Scientist: The target is a bacterial glycoside hydrolase family 57 N-terminal domain-containing protein, possibly just one domain of it.

Target sequence: MGFIKIKLKKRKDIVKFNFLYSLHQHLGWPRSDKYNPEQIYIYTTDDLFDINKKVLFRIKNWVSFDII

Starting minibinder: HHLSKREELIIIKEKMGDMLEKMKEEVFKDPNLFEEYAESVLEVAREFSGMKAALLPHSREAVKELGEALKKKDYKEGDRVVEKFRRRLMASQ

Predicted complex (target, then binder):
């Protein structure tokens, strides 16, 4: 088990990102950082990392963020 | 990825409810976020209104009611707004 870390460019996009990501059932669990909520940790399993990256690239059409 | 239109709508309704609940949680912690989160919620509702026209008016009402609960610092009313929104979405075709 591991995580992918992203940083949203706009704070207003936190709920929009969570909504769009959640449309893909069973990919992982996004958790915002307590102090910097635009920093999101996506916890997932090793076998789902490639799928998660593909989904994140698709979400980039809607939401600006960096994968760090 | 092989979901029917009906299955997609059910998922969207559930996730719209989750989105408003998340908004409620965040704006009660920091009321300055209200306009940003409201804008995001309504943008999503507008984008998906082609699948279900009622998404937008229900979302507008819920965002307005949530703003009123926030002004009063009424957490119970905030919870009721989200519950009402979820019920109205799931009851509508």
């Amino acid at each position: 088990m591991g995580f992918i870390k992203i940083k949203l460019k706009k704070r207003k996009d936190i709920v929009k990102f969570n909504f769009l990501y959640s449309l893909h059932q069973h990919l992982g669990w996004p958790r915002s950082d307590k102090y910097n909520p635009e920093q999101i940790y996506i916890y997932t399993t090793d076998d789902l990392f490639d799928i998660n990256k593909k989904v994140l690239f698709r979400i980039k059409n809607w939401v600006s963020f960096d994968i760090i | 990825h092989h979901l029917s239109k009906r299955e997609e709508l059910i998922i969207i309704k559930e996730k719209m409810g989750d989105m408003l609940e998340k908004m409620k949680e965040e704006v009660f912690k920091d009321p300055n976020l209200f306009e940003e989160y409201a804008e995001s919620v309504l943008e999503v509702a507008r984008e998906f209104s082609g699948m279900k026209a009622a998404l937008l008016p229900h979302s507008r009402e819920a965002v307005k009611e949530l703003g009123e609960a926030l002004k009063k610092k009424d957490y119970k009313e905030g919870d009721r707004v989200v519950e009402k929104f979820r019920r109205r979405l799931m009851a509508s075709q």

Colleague: All the structures and outcomes we discuss are predicted by a model, and none is measured in an experiment.

Scientist: The first step makes S40G and V44A in the binder's second helix. Ser40 hydrogen-bonds to the backbone of target Lys12, and Val44 rests against target Lys16 and Phe19. What happens?

Colleague: It is a predicted loss, so the starting design remains our reference, the best so far. The variant has no reliable placement on the target, so I can only infer reasons. Glycine lacks the hydroxyl and tends to loosen helices, while alanine fills less space.

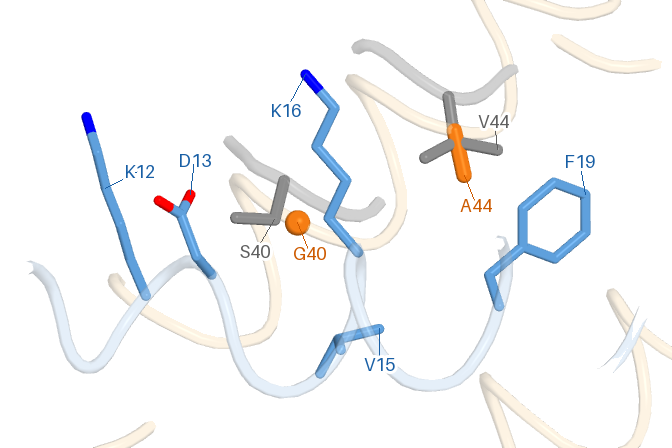
S40G and V44A beside target Lys12, Asp13, Val15, Lys16 and Phe19, with old side chains gray, new ones orange and target residues blue. Dashes in these pictures mark polar contacts in a single prediction; a bond that most other predictions lack is treated as absent in the text.

Scientist: What about K15R and M16L in the first helix? Both original residues touch target Phe19, and binder Lys15 also reaches target Ser22 and Leu23.

Colleague: That variant is predicted to bind more weakly, and its position is uncertain. Charge and hydrophobicity are preserved, so shape may matter: arginine has a broader tip, and leucine branches where methionine bends.

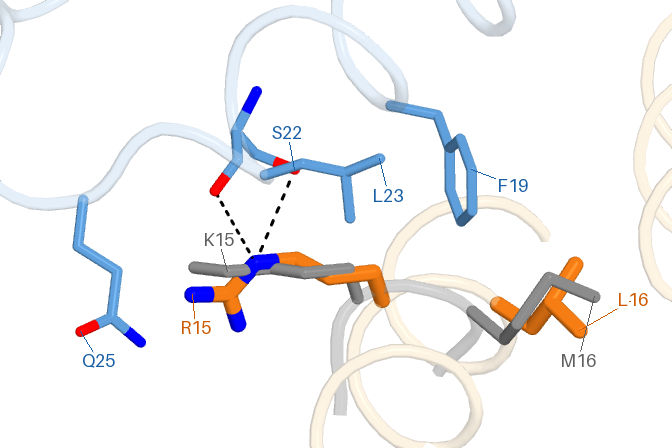
K15R and M16L with target Phe19, Ser22, Leu23 and Gln25.

Scientist: Take I11T, E36R and E47Q. Ile11 grazes target Leu23 and Gln25, Glu36 lies against target Lys12, and Glu47 against target Trp62.

Colleague: A predicted loss, with no dependable binding geometry. Two acids disappear and a positive charge arrives facing a target stretch rich in lysine and arginine, which is plausibly unfavorable.

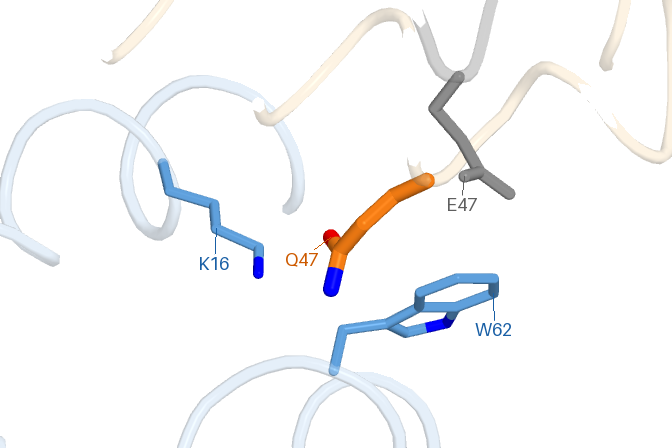
E47Q near target Lys16 and Trp62.

Scientist: And I12L, E36N and F48M? Ile12 brushes target Phe19 and Leu23, Glu36 meets target Lys12, and Phe48 contacts target Phe19 and Trp62.

Colleague: Binding is predicted to weaken, and the model cannot settle on an arrangement. Methionine may be a poor substitute for a flat ring among aromatic neighbors, though the lost acid could also matter.

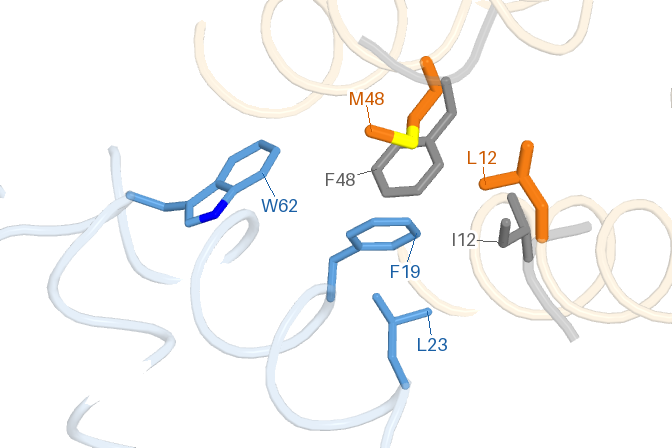
F48M and I12L with target Phe19, Leu23 and Trp62.

Scientist: Suppose F48M comes with M16G and D30V instead. Met16, like Phe48, touches target Phe19, while Asp30, in a loop, just reaches target Arg11.

Colleague: This too is a predicted loss, without a trustworthy complex. Glycine removes a whole side chain beside target Phe19 and may destabilize the helix. Both F48M variants carry other swaps, so its own effect is unknown.

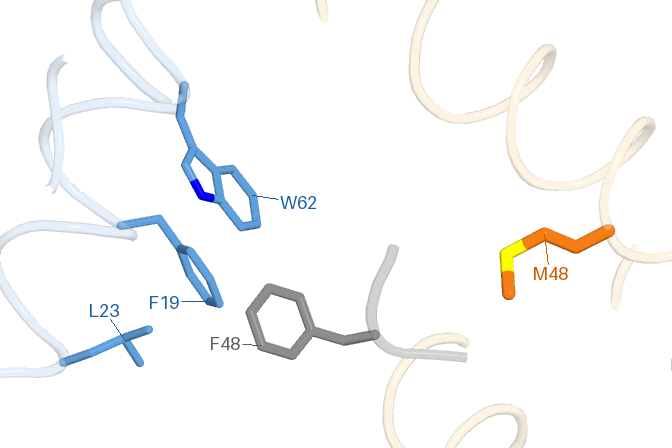
F48M, overlaid on the reference's pose, with target Phe19, Leu23 and Trp62.

Scientist: Next come M19T, M23A and V44T. Met19 leans on target Phe19, Met23 skims target Val15, and Val44 sits against target Lys16 and Phe19.

Colleague: The design is predicted to bind more weakly, with its placement unresolved. Threonine resembles valine in shape but carries a hydroxyl, and putting polar groups beside a phenyl ring may spoil a hydrophobic patch.

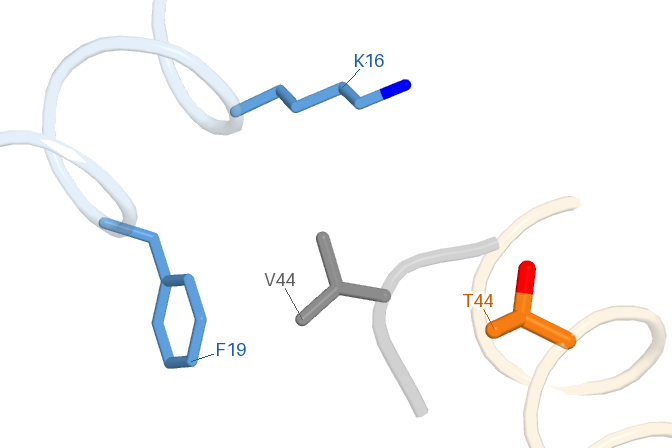
V44T, superimposed on the reference's pose, with target Lys16 and Phe19.

Scientist: How do M23Y and E43V fare? Met23 has only that faint contact with target Val15, and Glu43 forms a salt bridge with target Lys16.

Colleague: They give a predicted loss, and no new contacts can be trusted. Valine cannot form a salt bridge, and tyrosine may be too bulky at binder position 23.

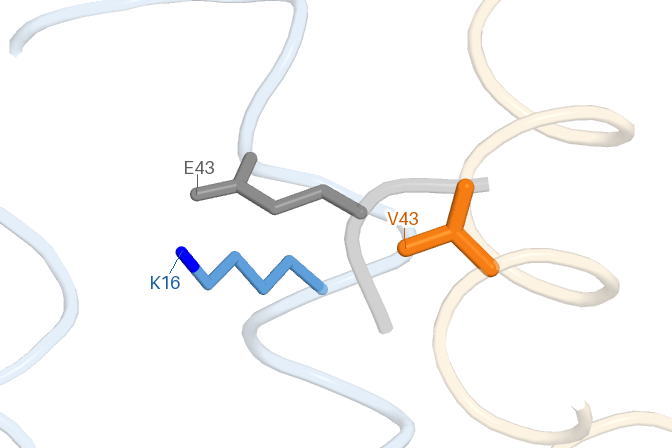
E43V, placed on the reference's pose, with target Lys16.

Scientist: Then consider E39I and E43D. These glutamates make salt bridges with target Lys12 and Lys16, respectively.

Colleague: Weaker binding is predicted, with no clear docking arrangement. Isoleucine removes one charge. Aspartate keeps the other, but it is a carbon shorter and less comfortable in a helix, so it may not hold the pairing.

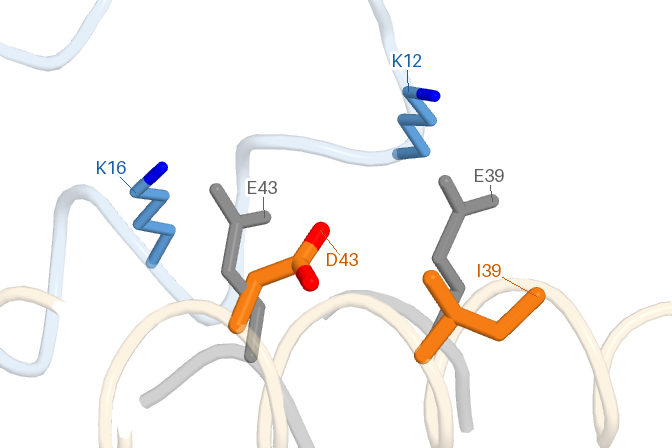
E43D and E39I with target Lys12 and Lys16.

Scientist: What of M16T with E43W? That changes a contact with target Phe19 and the bridge to target Lys16.

Colleague: The pair is a predicted loss, and the complex is poorly defined. Threonine is shorter and more polar than methionine, and tryptophan offers bulk without charge. All the variants at binder position 43 fit a preference for glutamate, though none isolates it.

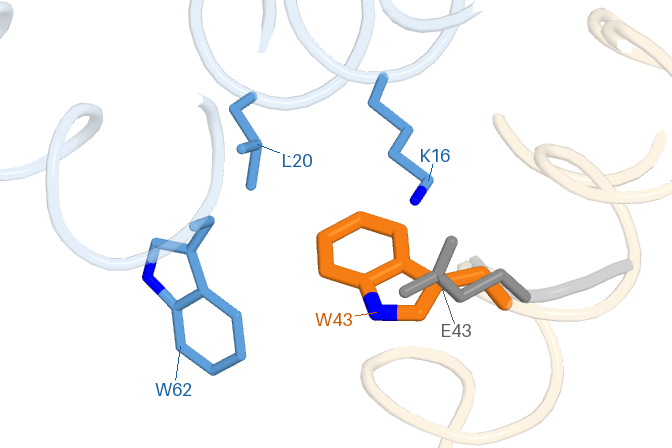
E43W near target Lys16, Leu20 and Trp62.

Scientist: Now D30F, Y37L and E39I. Asp30 lightly touches target Arg11, Tyr37 covers target Ile14 and Val15, and Glu39 pairs with target Lys12.

Colleague: This version is predicted to bind more weakly and finds no convincing position. Leucine probably covers less than the tyrosine ring, and two acids near positive target residues are gone.

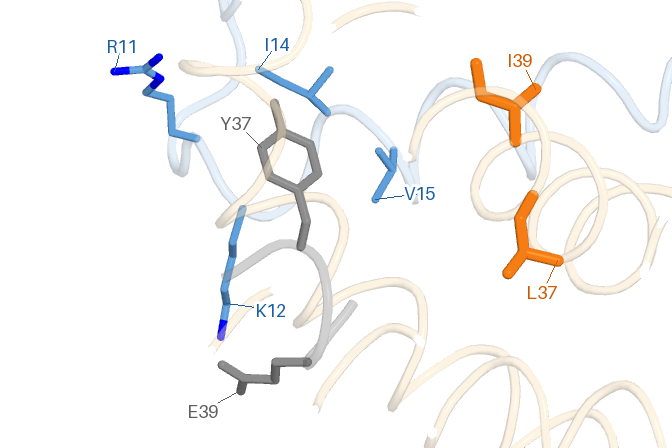
E39I and Y37L, overlaid on the reference's pose, with target Arg11, Lys12, Ile14 and Val15.

Scientist: And K15Q, Y37W and V44M? Lys15 spans target Phe19, Ser22 and Leu23, Tyr37 meets target Ile14 and Val15, and Val44 meets target Lys16 and Phe19.

Colleague: The result is a predicted loss, again with uncertain geometry. Tryptophan and methionine may crowd their sites, and glutamine offers less hydrocarbon stem than lysine.

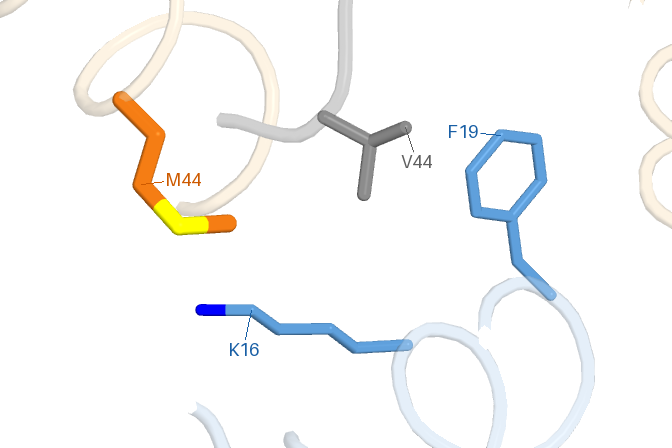
V44M, superimposed on the reference's pose, with target Lys16 and Phe19.

Scientist: Another step combines L33S, E47A and F48N. Leu33 lies along target Arg11, Glu47 touches target Trp62, and Phe48 touches both that tryptophan and target Phe19.

Colleague: The prediction is weaker binding, with no credible placement. All three side chains shrink, and two hydrophobic ones turn polar, so less surface is probably buried.

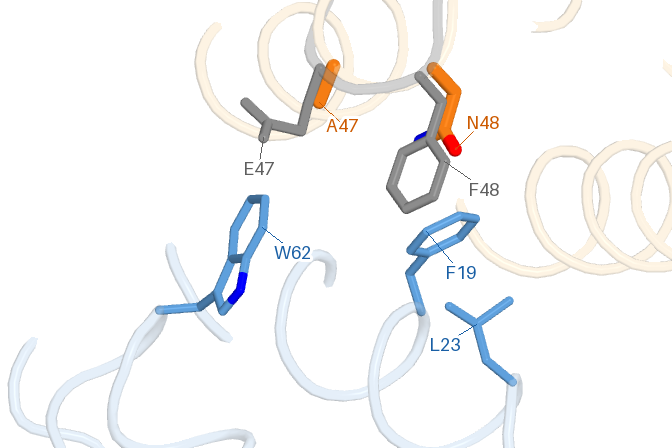
F48N and E47A with target Phe19, Leu23 and Trp62.

Scientist: What if E47A accompanies L33M and E36N? The original residues contact target Trp62, Arg11 and Lys12, in that order.

Colleague: That is a predicted loss as well, so the reference is unchanged. The model gives no firm complex. Methionine stays hydrophobic, but removing two glutamates may reduce attraction to this positive face.

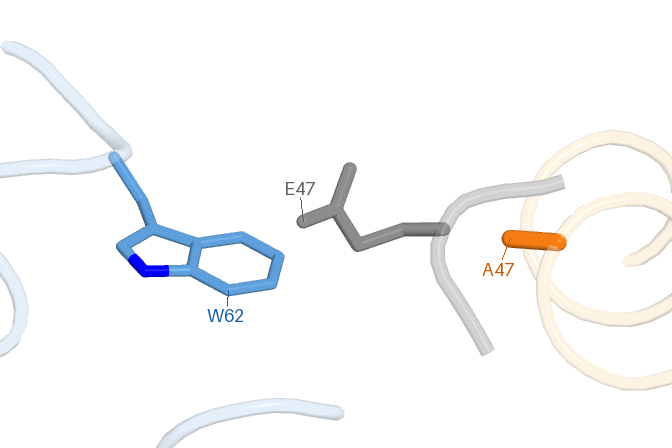
E47A, placed on the reference's pose, with target Trp62.

Scientist: Take K22F and L55F. Lys22, in the first helix, only grazes target Val15, and Leu55, in the third, has no lasting target contact.

Colleague: Here there is a large predicted gain, and this design becomes the reference. Phe22 settles against target Ile14 and Val15. Binder Met19 and Ser40 gain contact with that valine too, and Glu36 gains a salt bridge to target Arg11.

Scientist: Which swap is responsible?

Colleague: They are not tested separately. Phe22 offers the more direct explanation, since a hydrophobic ring suits those branched side chains better than a charged lysine. Phe55 still makes no consistent target contact, but it could act through the binder's fold.

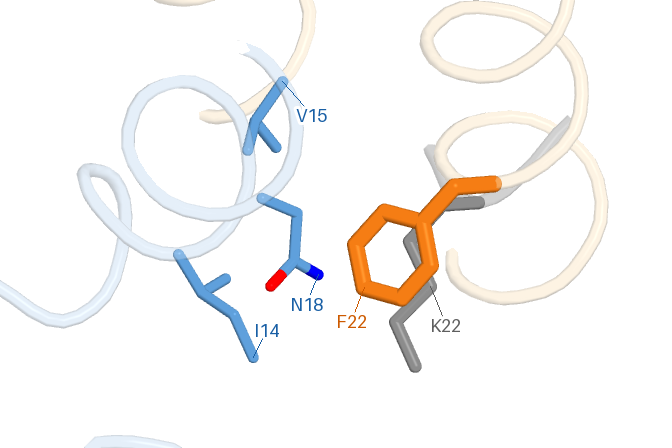
K22F with target Ile14, Val15 and Asn18.

Scientist: From that reference, what do E39A and E47L do? Glu39 lies against target Lys12 and forms a salt bridge with it, and Glu47 contacts target Trp62.

Colleague: The variant is predicted to bind far more weakly. Ala39 has no persistent target contact. Leu47 still touches target Trp62, but binder Phe48 no longer does. The lost bridge and reduced negative charge are likely causes, and keeping a contact with the tryptophan is not enough to compensate.

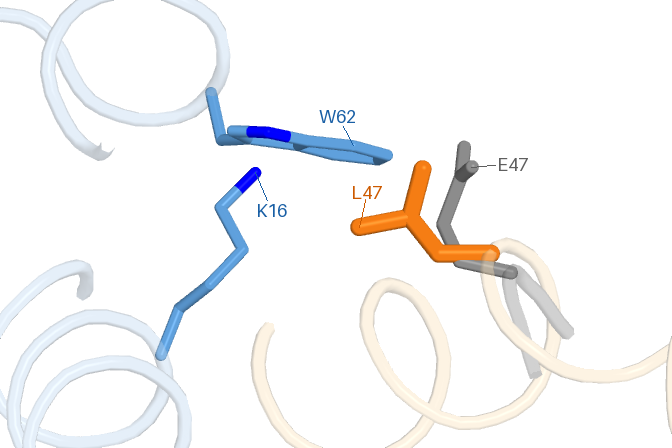
E47L with target Lys16 and Trp62.

Scientist: How about M16V, Y37Q and S40D? Met16 touches target Phe19, and Tyr37 touches target Lys12, Ile14 and Val15. Ser40 meets that valine and hydrogen-bonds to the lysine's backbone.

Colleague: A large predicted loss, with no reliable arrangement. Valine shortens one hydrophobic contact and glutamine removes a ring. Aspartate cannot normally donate a hydrogen bond as serine does, and it may bury a charge beside target Val15.

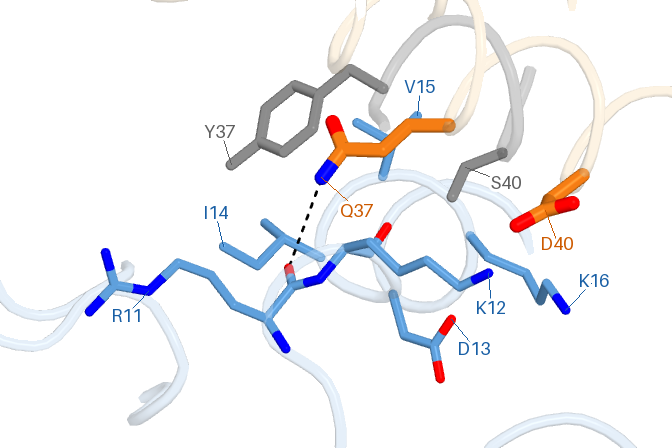
Y37Q and S40D with target Arg11, Lys12, Asp13, Ile14, Val15 and Lys16.

Scientist: Consider E36Q and V44E. Glu36 bridges to target Arg11 and touches target Lys12, while Val44 nestles against target Lys16 and Phe19.

Colleague: Binding is predicted to be much weaker, and the placement is doubtful. Net charge is unchanged, which suggests that location matters: an acid leaves its arginine partner, and another appears beside a hydrophobic ring.

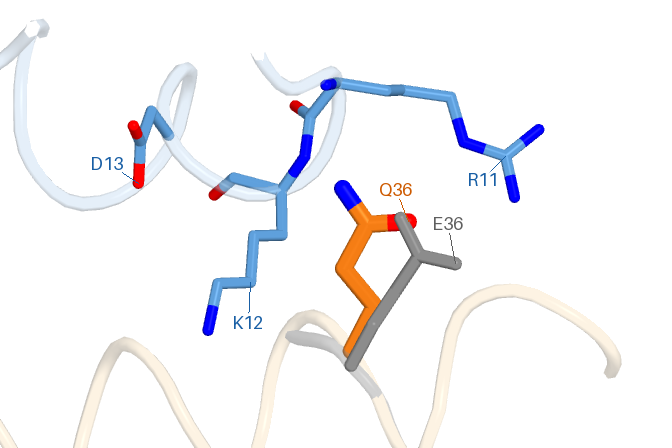
E36Q, overlaid on the reference's pose, with target Arg11, Lys12 and Asp13.

Scientist: And M23V, D30N and V41A? In the reference, Met23 and Asp30 have no sustained target contact, and Val41 just brushes target Val15.

Colleague: This design is predicted to bind more tightly and becomes the reference. Val23 now contacts target Val15, Ala41 still only brushes it, and Asn30 makes no regular target contact. Binder Tyr37 gains contact with target Arg11, while Phe48 loses target Trp62. Compact side chains may let the helices close around target Val15, but no single swap can be credited, and the contacts do not explain any role for D30N.

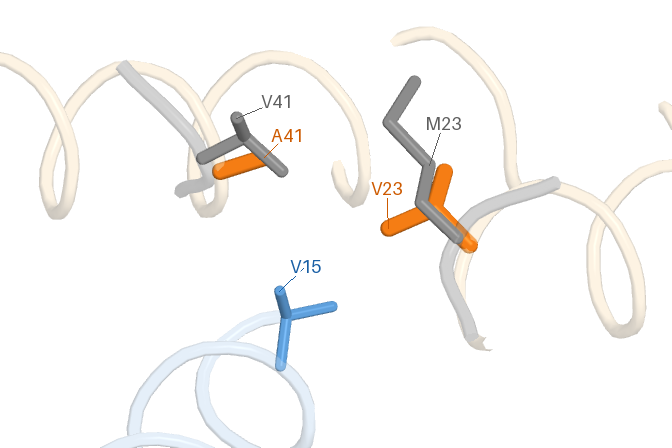
M23V and V41A with target Val15.

Scientist: Which design is best overall?

Colleague: That one, carrying K22F, L55F, M23V, D30N and V41A. It has a confidently modelled interface and is a large predicted gain over the start.

Final sequence: HHLSKREELIIIKEKMGDMLEFVKEEVFKNPNLFEEYAESALEVAREFSGMKAAFLPHSREAVKELGEALKKKDYKEGDRVVEKFRRRLMASQ

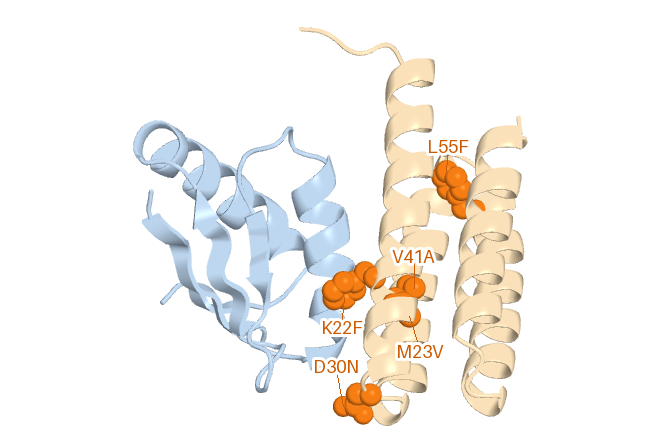
The final complex, with the target pale blue, the binder pale orange and side chains that differ from the start as orange spheres.

Scientist: So what does this target want from a binder?

Colleague: The predictions favor hydrophobic cover along the target helix that carries Ile14, Val15, Phe19 and Leu23. Both gains add contact with target Val15, which ends up surrounded by binder Met19, Phe22, Val23, Tyr37 and Ser40. The rings at 22 and 37 also cover target Ile14, and the small serine hydrogen-bonds to the backbone of target Lys12. Target Phe19 is met by binder Met16, Met19, Val44, Phe48 and, probably through its hydrocarbon stem, Lys15. Binder Ile12, Lys15 and Phe48 reach target Leu23.

Alongside that patch, the predictions favor glutamates facing positive residues. In the final model, binder Glu36 pairs with target Arg11, which Leu33 also touches. Binder Glu39 and Glu43 pair with target Lys12, although Glu43 sits near the like charge of target Asp13. Binder Glu47 pairs with target Lys16 and rests against target Trp62.

Scientist: And what should a designer avoid?

Colleague: Every step combines swaps, so these are tendencies. The predictions disfavor removing those glutamates, shrinking the hydrophobic residues around target Phe19 or making them polar, and replacing binder Tyr37 or Ser40. They favor keeping the established contacts and adding well-fitting nonpolar side chains where the binder only just reaches the target's hydrophobic surface.